A glutamine flanked by leucines and a valine sits on an exposed helix of the target, an OmpR/PhoB-type domain-containing protein from Enterococcus. The site combines that greasy patch with acidic residues at one end and basic ones at the other. The binder is a 63-residue minibinder that lays two helices across it. Every structure and binding outcome here comes from computation, not experiment.

Target sequence: MKEIGLIDFTNNEEIFLTEIIQVSKYKIIRIPNKKEDFKLSKRLDVIVLNGNDSSDFLTICEWLAFLKSYTSAYFIVTLGNEDKNERLVYLQLGAMQVINLNTQSSEIPILLKNYHEKLSSQKNSHKSLELNSANRTLVVDGNKEVELTRLEYKIMNCLSNNIGTTVSYKELISYVWGQDSSASKIQLSNLIFSLRGKLDPKDRGLVKTIRSKGYMLADRPQDNL

Starting binder: MSIEEQLEILWNRLMEILRQLSDVHRRLRTAGGEEKRRLNARFAAALAQQGDTLRAEDAVRAQ

Computed backbone of the complex, before any changes:
């Protein structure tokens, strides 16, 4: 069953939205509406940010900017009321759509279906990453093999098991050097730098730095800003 | 400067730009005449700065 993230800034209007989503055969994963409580333990294809109106403008913008660093999901903003200037800001911050629930709620099931079909087609159209544990090599999009050190391989393996989701500094350090390791974020940063240097320039963006949180392996095929 | 430090600087810049956009947007609701024209120009400039900051963030993340 496909899962939709929901971040809700309203007191009571989520019920209408959740009914629309559930009729479309999606499971709703509720995400806390406070950034300090944010934890995303698995990949989501779509996240809906549901607000009331223009009073939620700054909150929604801050969340869009925040989420862009943590996930490759498509973002849909749903509101009861907004204006042209708000839409411009949301779209530039990475929202794929901005939907007025009072006049455009029927678009939601259609958009969810279209995004699902697009993502399925893209996953079927090419391979992005292949790791070989026997010889610790990496292949990106069928290009030449890249030899990884033992530590570089551990990083790629951990990130690839969490593709599209941020792995914290602490989790990566524990995985690479062990749970009681004295390894630092600087040592991790140096290892990430070495790993990126082994990739073709066009592929270096696949290993993303997530400010103050950790690192993420991008979920191809596209711009996961 | 480390990638982490660069991202922190860009994040702070983005948050400041968002506060400016929010302030201008709120003031536009009641503005008229010359003030409205001035605020529209400020909104457009801040929106362009947001775009530039987002592109800079992407470039740092690609290092």
């Amino acid at each position: 069953m496909k899962e939709i993230g929901l971040i809700d800034f309203t007191n009571n209007e989520e019920i209408f939205l959740t009914e629309i989503i559930q009729v479309s055969k999606y499971k709703i994963i509720r995400i806390p509406n406070k950034k300090e409580d944010f934890k995303l333990s698995k990949r989501l294809d779509v996240i809906v940010l549901n607000g009331n109106d223009s009073s939620d403008f700054l909150t929604i913008c801050e969340w869009l900017a925040f989420l862009k660093s943590y996930t490759s999901a498509y973002f849909i903003v749903t509101l009861g009321n907004e204006d042209k200037n708000e839409r411009l800001v949301y779209l530039q911050l990475g929202a794929m759509q901005v939907i007025n629930l009072n006049t455009q709620s029927s678009e939601i099931p259609i958009l969810l279906k279209n995004y699902h079909e697009k993502l399925s087609s893209q996953k079927n159209s090419h391979k992005s990453l292949e790791l070989n544990s026997a010889n610790r090599t990496l292949v990106v999009d069928g290009n030449k093999e890249v030899e990884l050190t033992r530590l570089e391989y551990k990083i790629m393996n951990c990130l690839s098991n969490n593709i599209g989701t941020t792995v914290s500094y602490k989790e990566l350090i524990s995985y690479v050097w062990g749970q009681d390791s004295s390894a630092s974020k600087i040592q991790l940063s140096n290892l990430i730098f070495s790993l990126r240097g082994k990739l073709d320039p066009k592929d270096r963006g696949l290993v993303k730095t997530i400010r103050s949180k950790g690192y993420m392996l991008a979920d191809r095929p596209q711009d996961n800003l | 400067m480390s990638i982490e430090e660069q991202l922190e600087i860009l994040w702070n810049r983005l948050m400041e730009i968002l506060r400016q956009l929010s302030d201008v947007h709120r003031r536009l609701r009641t503005a008229g005449g010359e003030e409205k024209r001035r605020l529209n120009a400020r909104f457009a400039a801040a929106l362009a700065q947001q775009g530039d900051t987002l592109r800079a963030e992407d470039a740092v993340r690609a290092q």

The binder's first helix runs from Glu4, near the target's Lys185, to Arg29, near the target's Glu86. Its second helix returns over the target's Leu88, Val89, Gln92 and Leu93. Substitutions always refer to the binder, and each variant is built on and compared with the running best, initially this design.

With Glu4 to Val and Met15 to Lys, predicted binding is greatly diminished. Glu4 hydrogen-bonds to the target's Tyr169 and forms a salt bridge with Lys185, neither of which valine can do. Met15 lies against the target's Glu62, whereas lysine finds no stable partner despite its complementary charge. Either loss could be responsible.

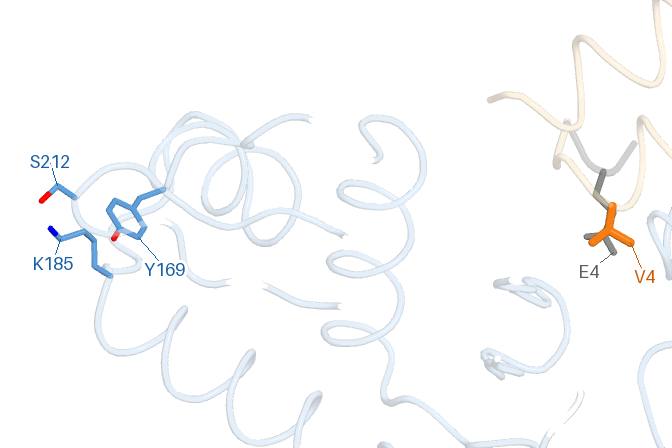
Glu4 to Val near Tyr169, Lys185 and Ser212, with the old side chain gray, the new one orange and target residues blue. These views use one predicted model apiece and draw its polar contacts as dashes; some don't hold up in repeat predictions, and the text doesn't count them.

Per the model, Glu4 to Gly with Gln50 to Tyr severely impairs recognition. The variant cannot be placed reliably, so its contacts are unknown. Glycine removes the acid facing the target's Lys185 and tends to weaken helices, while tyrosine may be too bulky where Gln50 hydrogen-bonds to the target's Gln92 and touches Leu93.

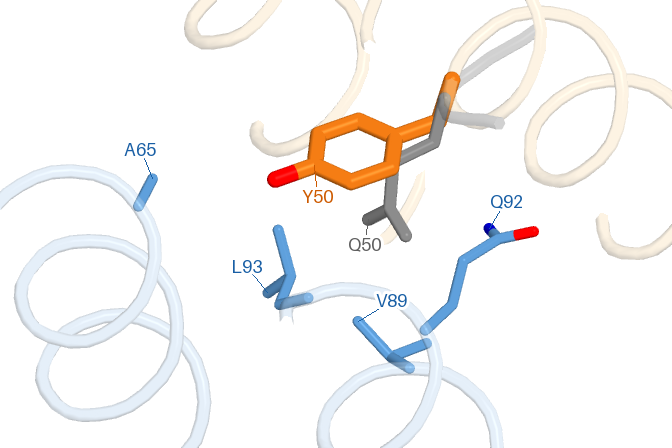
Gln50 to Tyr, overlaid on the earlier design's pose, with the target's Ala65, Val89, Gln92 and Leu93.

For Leu47 to Phe with Gln50 to Glu, the prediction is improved binding. Phe47 keeps leucine's contacts with the target's Leu88, Val89 and Gln92, including a backbone hydrogen bond to Gln92. Glu50 retains the hydrogen bond to Gln92 and the contact with Leu93, and now also nestles against Gln92. A fuller fit around this helix is a plausible reason, though the credit cannot be divided. Both substitutions enter the running best.

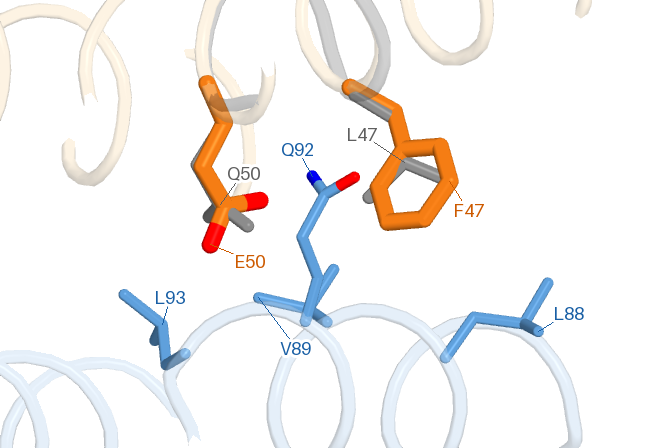
Leu47 to Phe and Gln50 to Glu against the target's Leu88, Val89, Gln92 and Leu93.

In the Ala59 to Glu variant, predicted binding is preserved. Neither side chain engages the target, so the added charge has no partner, and alanine stays.

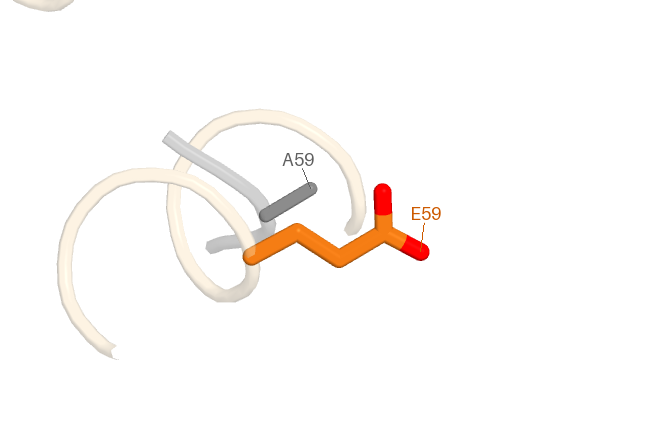
Ala59 to Glu, with no target residue close enough to draw.

Ser22 to Ala with Glu50 to Phe probably impairs recognition severely, according to the model. Ala22 keeps serine's contact with the target's Phe57 but loses Leu58. Phe50 reaches the target's Val89, Gln92 and Leu93 but gives up the hydrogen bond to Gln92, and the binder's Leu21 and Phe43 come away from Val89. The ring may be displacing its neighbours. Both aromatics tried at position 50 fare badly, though each comes with another substitution.

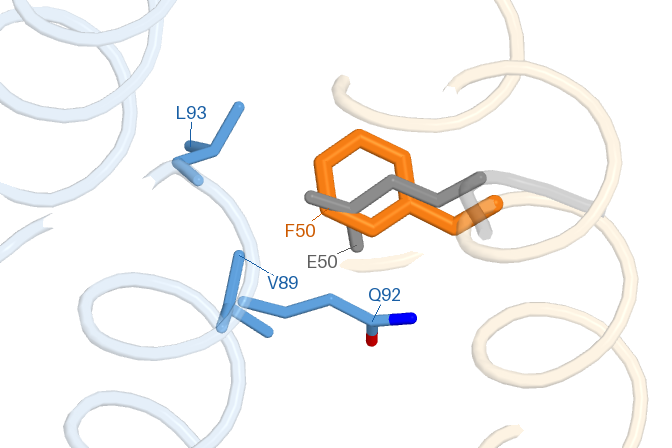
Glu50 to Phe beside the target's Val89, Gln92 and Leu93.

The computed verdict on His25 to Ala is improved binding. In the running best, histidine hydrogen-bonds to the target's Asp83 and Glu86, whereas alanine simply rests against Glu86. Farther along the helix, however, Glu4 regains its salt bridge with the target's Lys185, Leu7 returns to Arg211 and Trp11 picks up Glu62, although a few other contacts lapse. The smaller side chain presumably lets the whole helix seat better. Ala25 is carried forward.

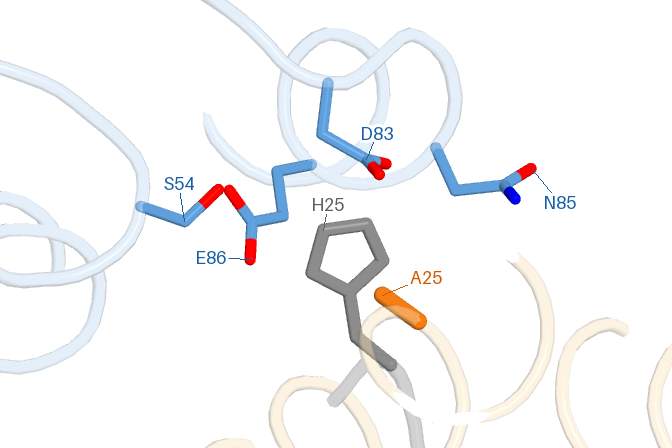
His25 to Ala near the target's Ser54, Asp83, Asn85 and Glu86.

With Ile3 to Pro and Glu57 to Met, modelled binding is about the same. Ile3's contact with the target's Thr209 disappears, as do Glu57's glancing contact with Ser69 and Arg61's hydrogen bond to the Thr209 backbone. These peripheral contacts seem dispensable, but the running best stands.

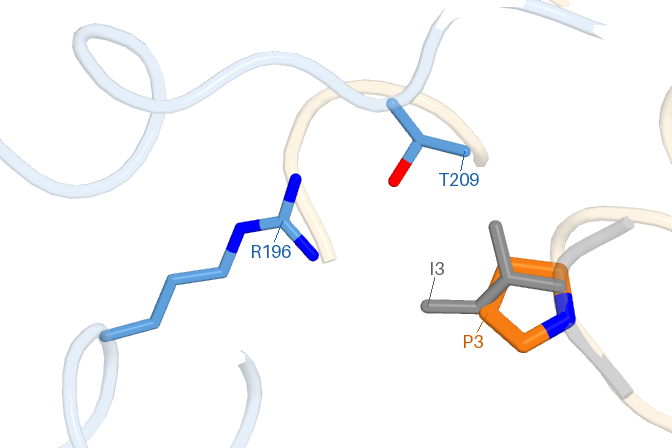
Ile3 to Pro near the target's Arg196 and Thr209.

Per the model, Arg42 to Glu probably leaves recognition intact. Neither residue holds on to the target, which may be why a charge reversal is tolerated. The binder's Glu4 slips off the target's Tyr169, as it does in several variants with no apparent cost. Arginine stays.

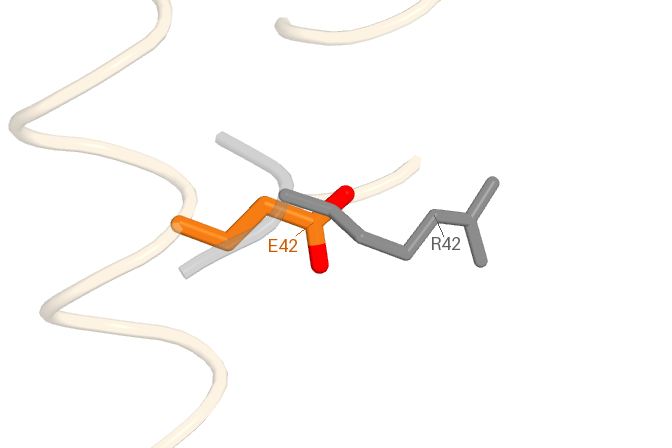
Arg42 to Glu, with no target residue in drawing range.

As for Phe43 to Trp, predicted binding is essentially unaffected. Both rings lie on the target's Asn85 and Val89, so there appears to be room for the larger one but nothing new for it to grip. Phenylalanine is kept.

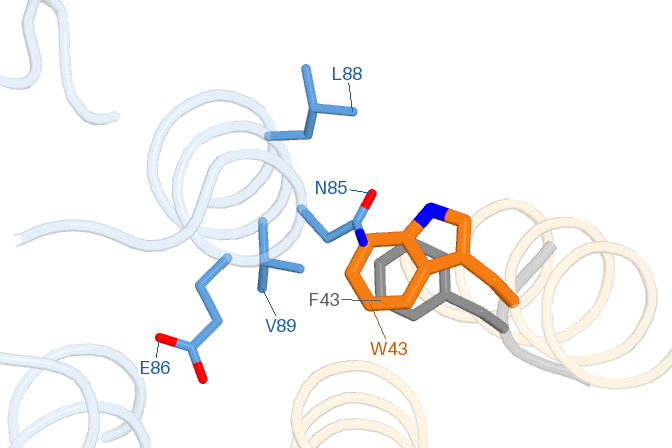
Phe43 to Trp beside the target's Asn85, Glu86, Leu88 and Val89.

The variant with Glu8 to Arg and Asp58 to Glu preserves predicted binding and is not adopted. Glu8 only grazes the target's Arg211, and arginine makes no lasting contact. Glu58 loses aspartate's salt bridge with the target's Lys68, and Glu4 also lets go of Lys185. Exposed salt bridges often contribute little because water competes for the charges, which may apply here.

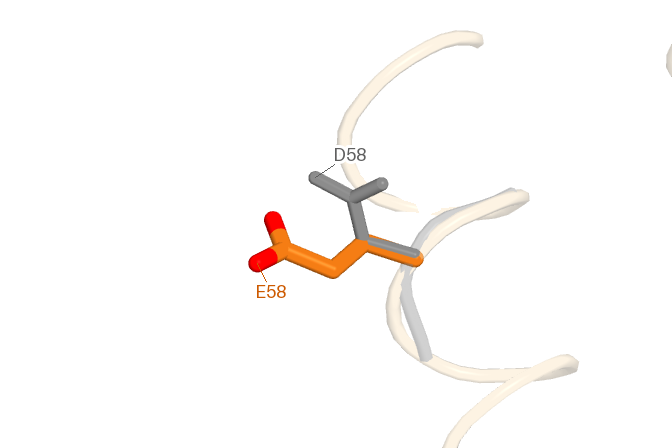
Asp58 to Glu, with the old binder overlaid on the new pose and no target residue near enough to draw.

In the model, Phe47 to Leu with Leu54 to Phe probably impairs recognition. Leu47 touches the same target residues as phenylalanine, with less surface. Phe54 keeps the target's Leu93 but leaves Gln92 for Ala65 and Lys68, while the binder's Ile3 and Glu4 lose their contacts. The result fits a preference for phenylalanine at 47, but crowding at 54 could explain it equally well.

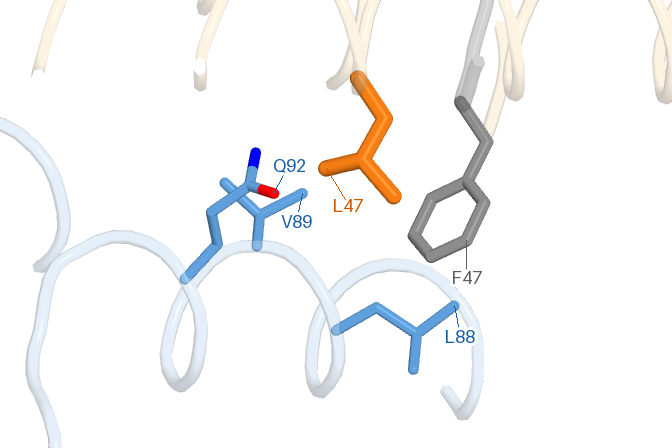
Phe47 to Leu against the target's Leu88, Val89 and Gln92.

For Leu18 to Phe with Asp58 to Glu, binding is predicted to be much the same. Leu18 touches the target's Cys61, and the ring extends to Ala65 and Leu93, while Glu58 again misses Lys68. The extra hydrophobic contact brings no net gain, so neither substitution is kept.

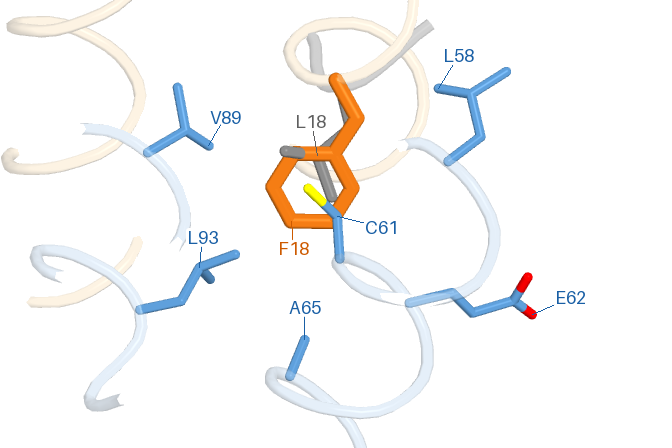
Leu18 to Phe among the target's Leu58, Cys61, Glu62, Ala65, Val89 and Leu93.

With Ala62 to Val, computed binding holds steady. Alanine brushes the target's Arg204, and valine brushes Arg196 and Gly205. This end of the helix seems too loosely engaged for the extra bulk to matter, and alanine remains.

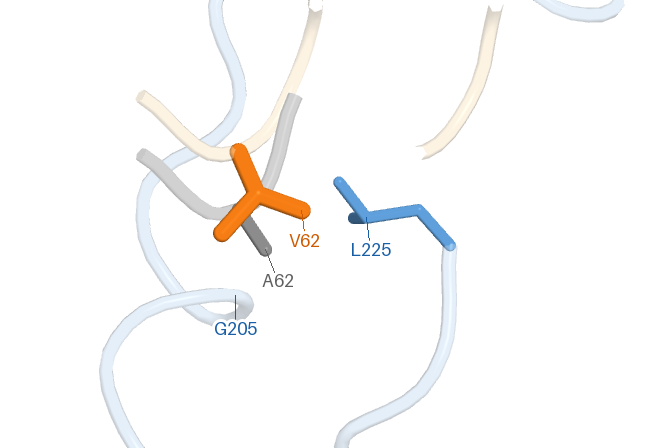
Ala62 to Val near the target's Gly205 and Leu225.

Per the model, Leu18 to Phe with Ala25 to His probably weakens recognition. Phe18 spreads over the target's Cys61, Glu62, Ala65 and Leu93. His25 restores the hydrogen bonds to Asp83 and Glu86, but the binder's Glu4 loses Lys185 and Trp11 loses Glu62. Since Phe18 is tolerated in the earlier pairing and removing histidine helps on its own, His25 is the likelier cause.

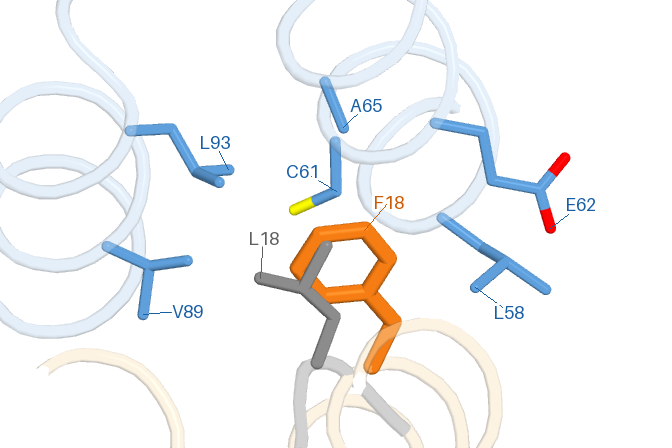
Leu18 to Phe, in the His25 variant, with the target's Leu58, Cys61, Glu62, Ala65, Val89 and Leu93.

The prediction for Arg19 to Tyr is binding largely unaffected. Both lean on the target's Leu58, and arginine's aliphatic stem apparently serves as well as a ring. Arginine is retained.

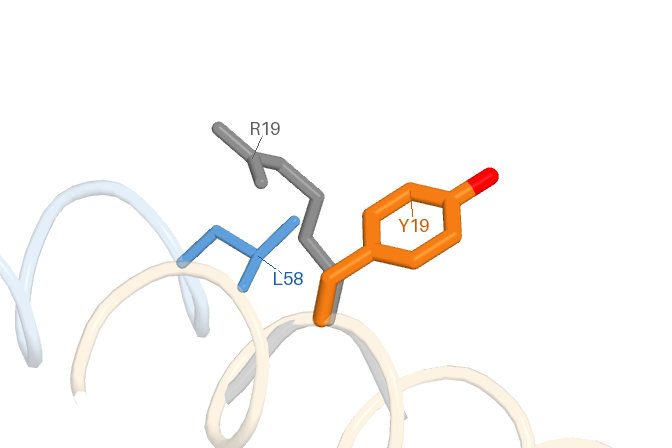
Arg19 to Tyr beside the target's Leu58.

In the Ala25 to Tyr variant, predicted binding is greatly diminished. Where alanine touches only the target's Glu86, tyrosine also reaches Ser54 and Asp83 and hydrogen-bonds to both acids. Yet, as with histidine, the binder's Glu4 leaves Lys185 and Trp11 leaves Glu62. The order of alanine, histidine and tyrosine follows size, suggesting that bulk here shifts the helix at a cost that local hydrogen bonds cannot repay.

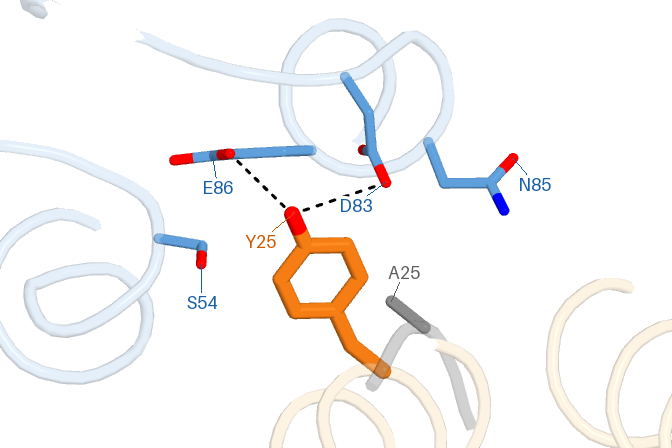
Ala25 to Tyr near the target's Ser54, Asp83, Asn85 and Glu86.

The best design overall carries His25 to Ala, Leu47 to Phe and Gln50 to Glu. It is predicted to bind far better than the start, with a confidently modelled interface.

Final binder: MSIEEQLEILWNRLMEILRQLSDVARRLRTAGGEEKRRLNARFAAAFAQEGDTLRAEDAVRAQ

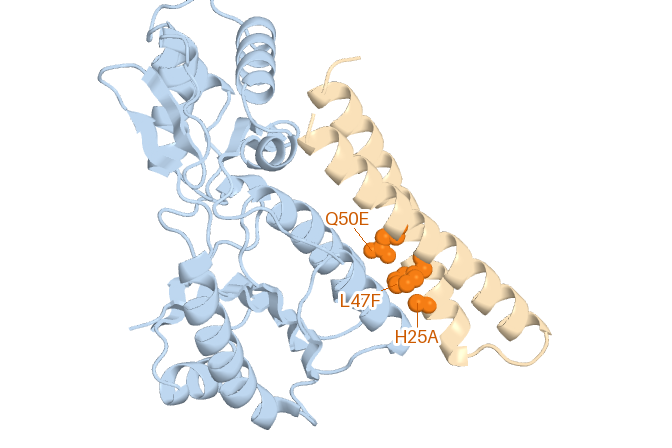
The final complex, with the target pale blue, the binder pale orange and the side chains that differ from the start as orange spheres.

The predictions favor a binder that covers the target's Leu88, Val89, Gln92 and Leu93 with aromatics at 43 and 47, leucine at 54, and a slim polar side chain at 50, here glutamate, that hydrogen-bonds to Gln92. On the first helix they favor a small residue at 25, facing the target's Glu86. The binder's Trp11, over Ala65 and Phe66, and Arg29, paired with Asp83 and Glu86, also carry the modelled interface but are never varied. Glu4, Met15 and Ser22 are prudent to keep, though each is replaced only alongside another substitution. Positions 19, 42, 59 and 62 tolerate the changes tried. The clearest thing to avoid is a ring at 25, even one that adds hydrogen bonds, followed with less certainty by an aromatic at 50 or 54.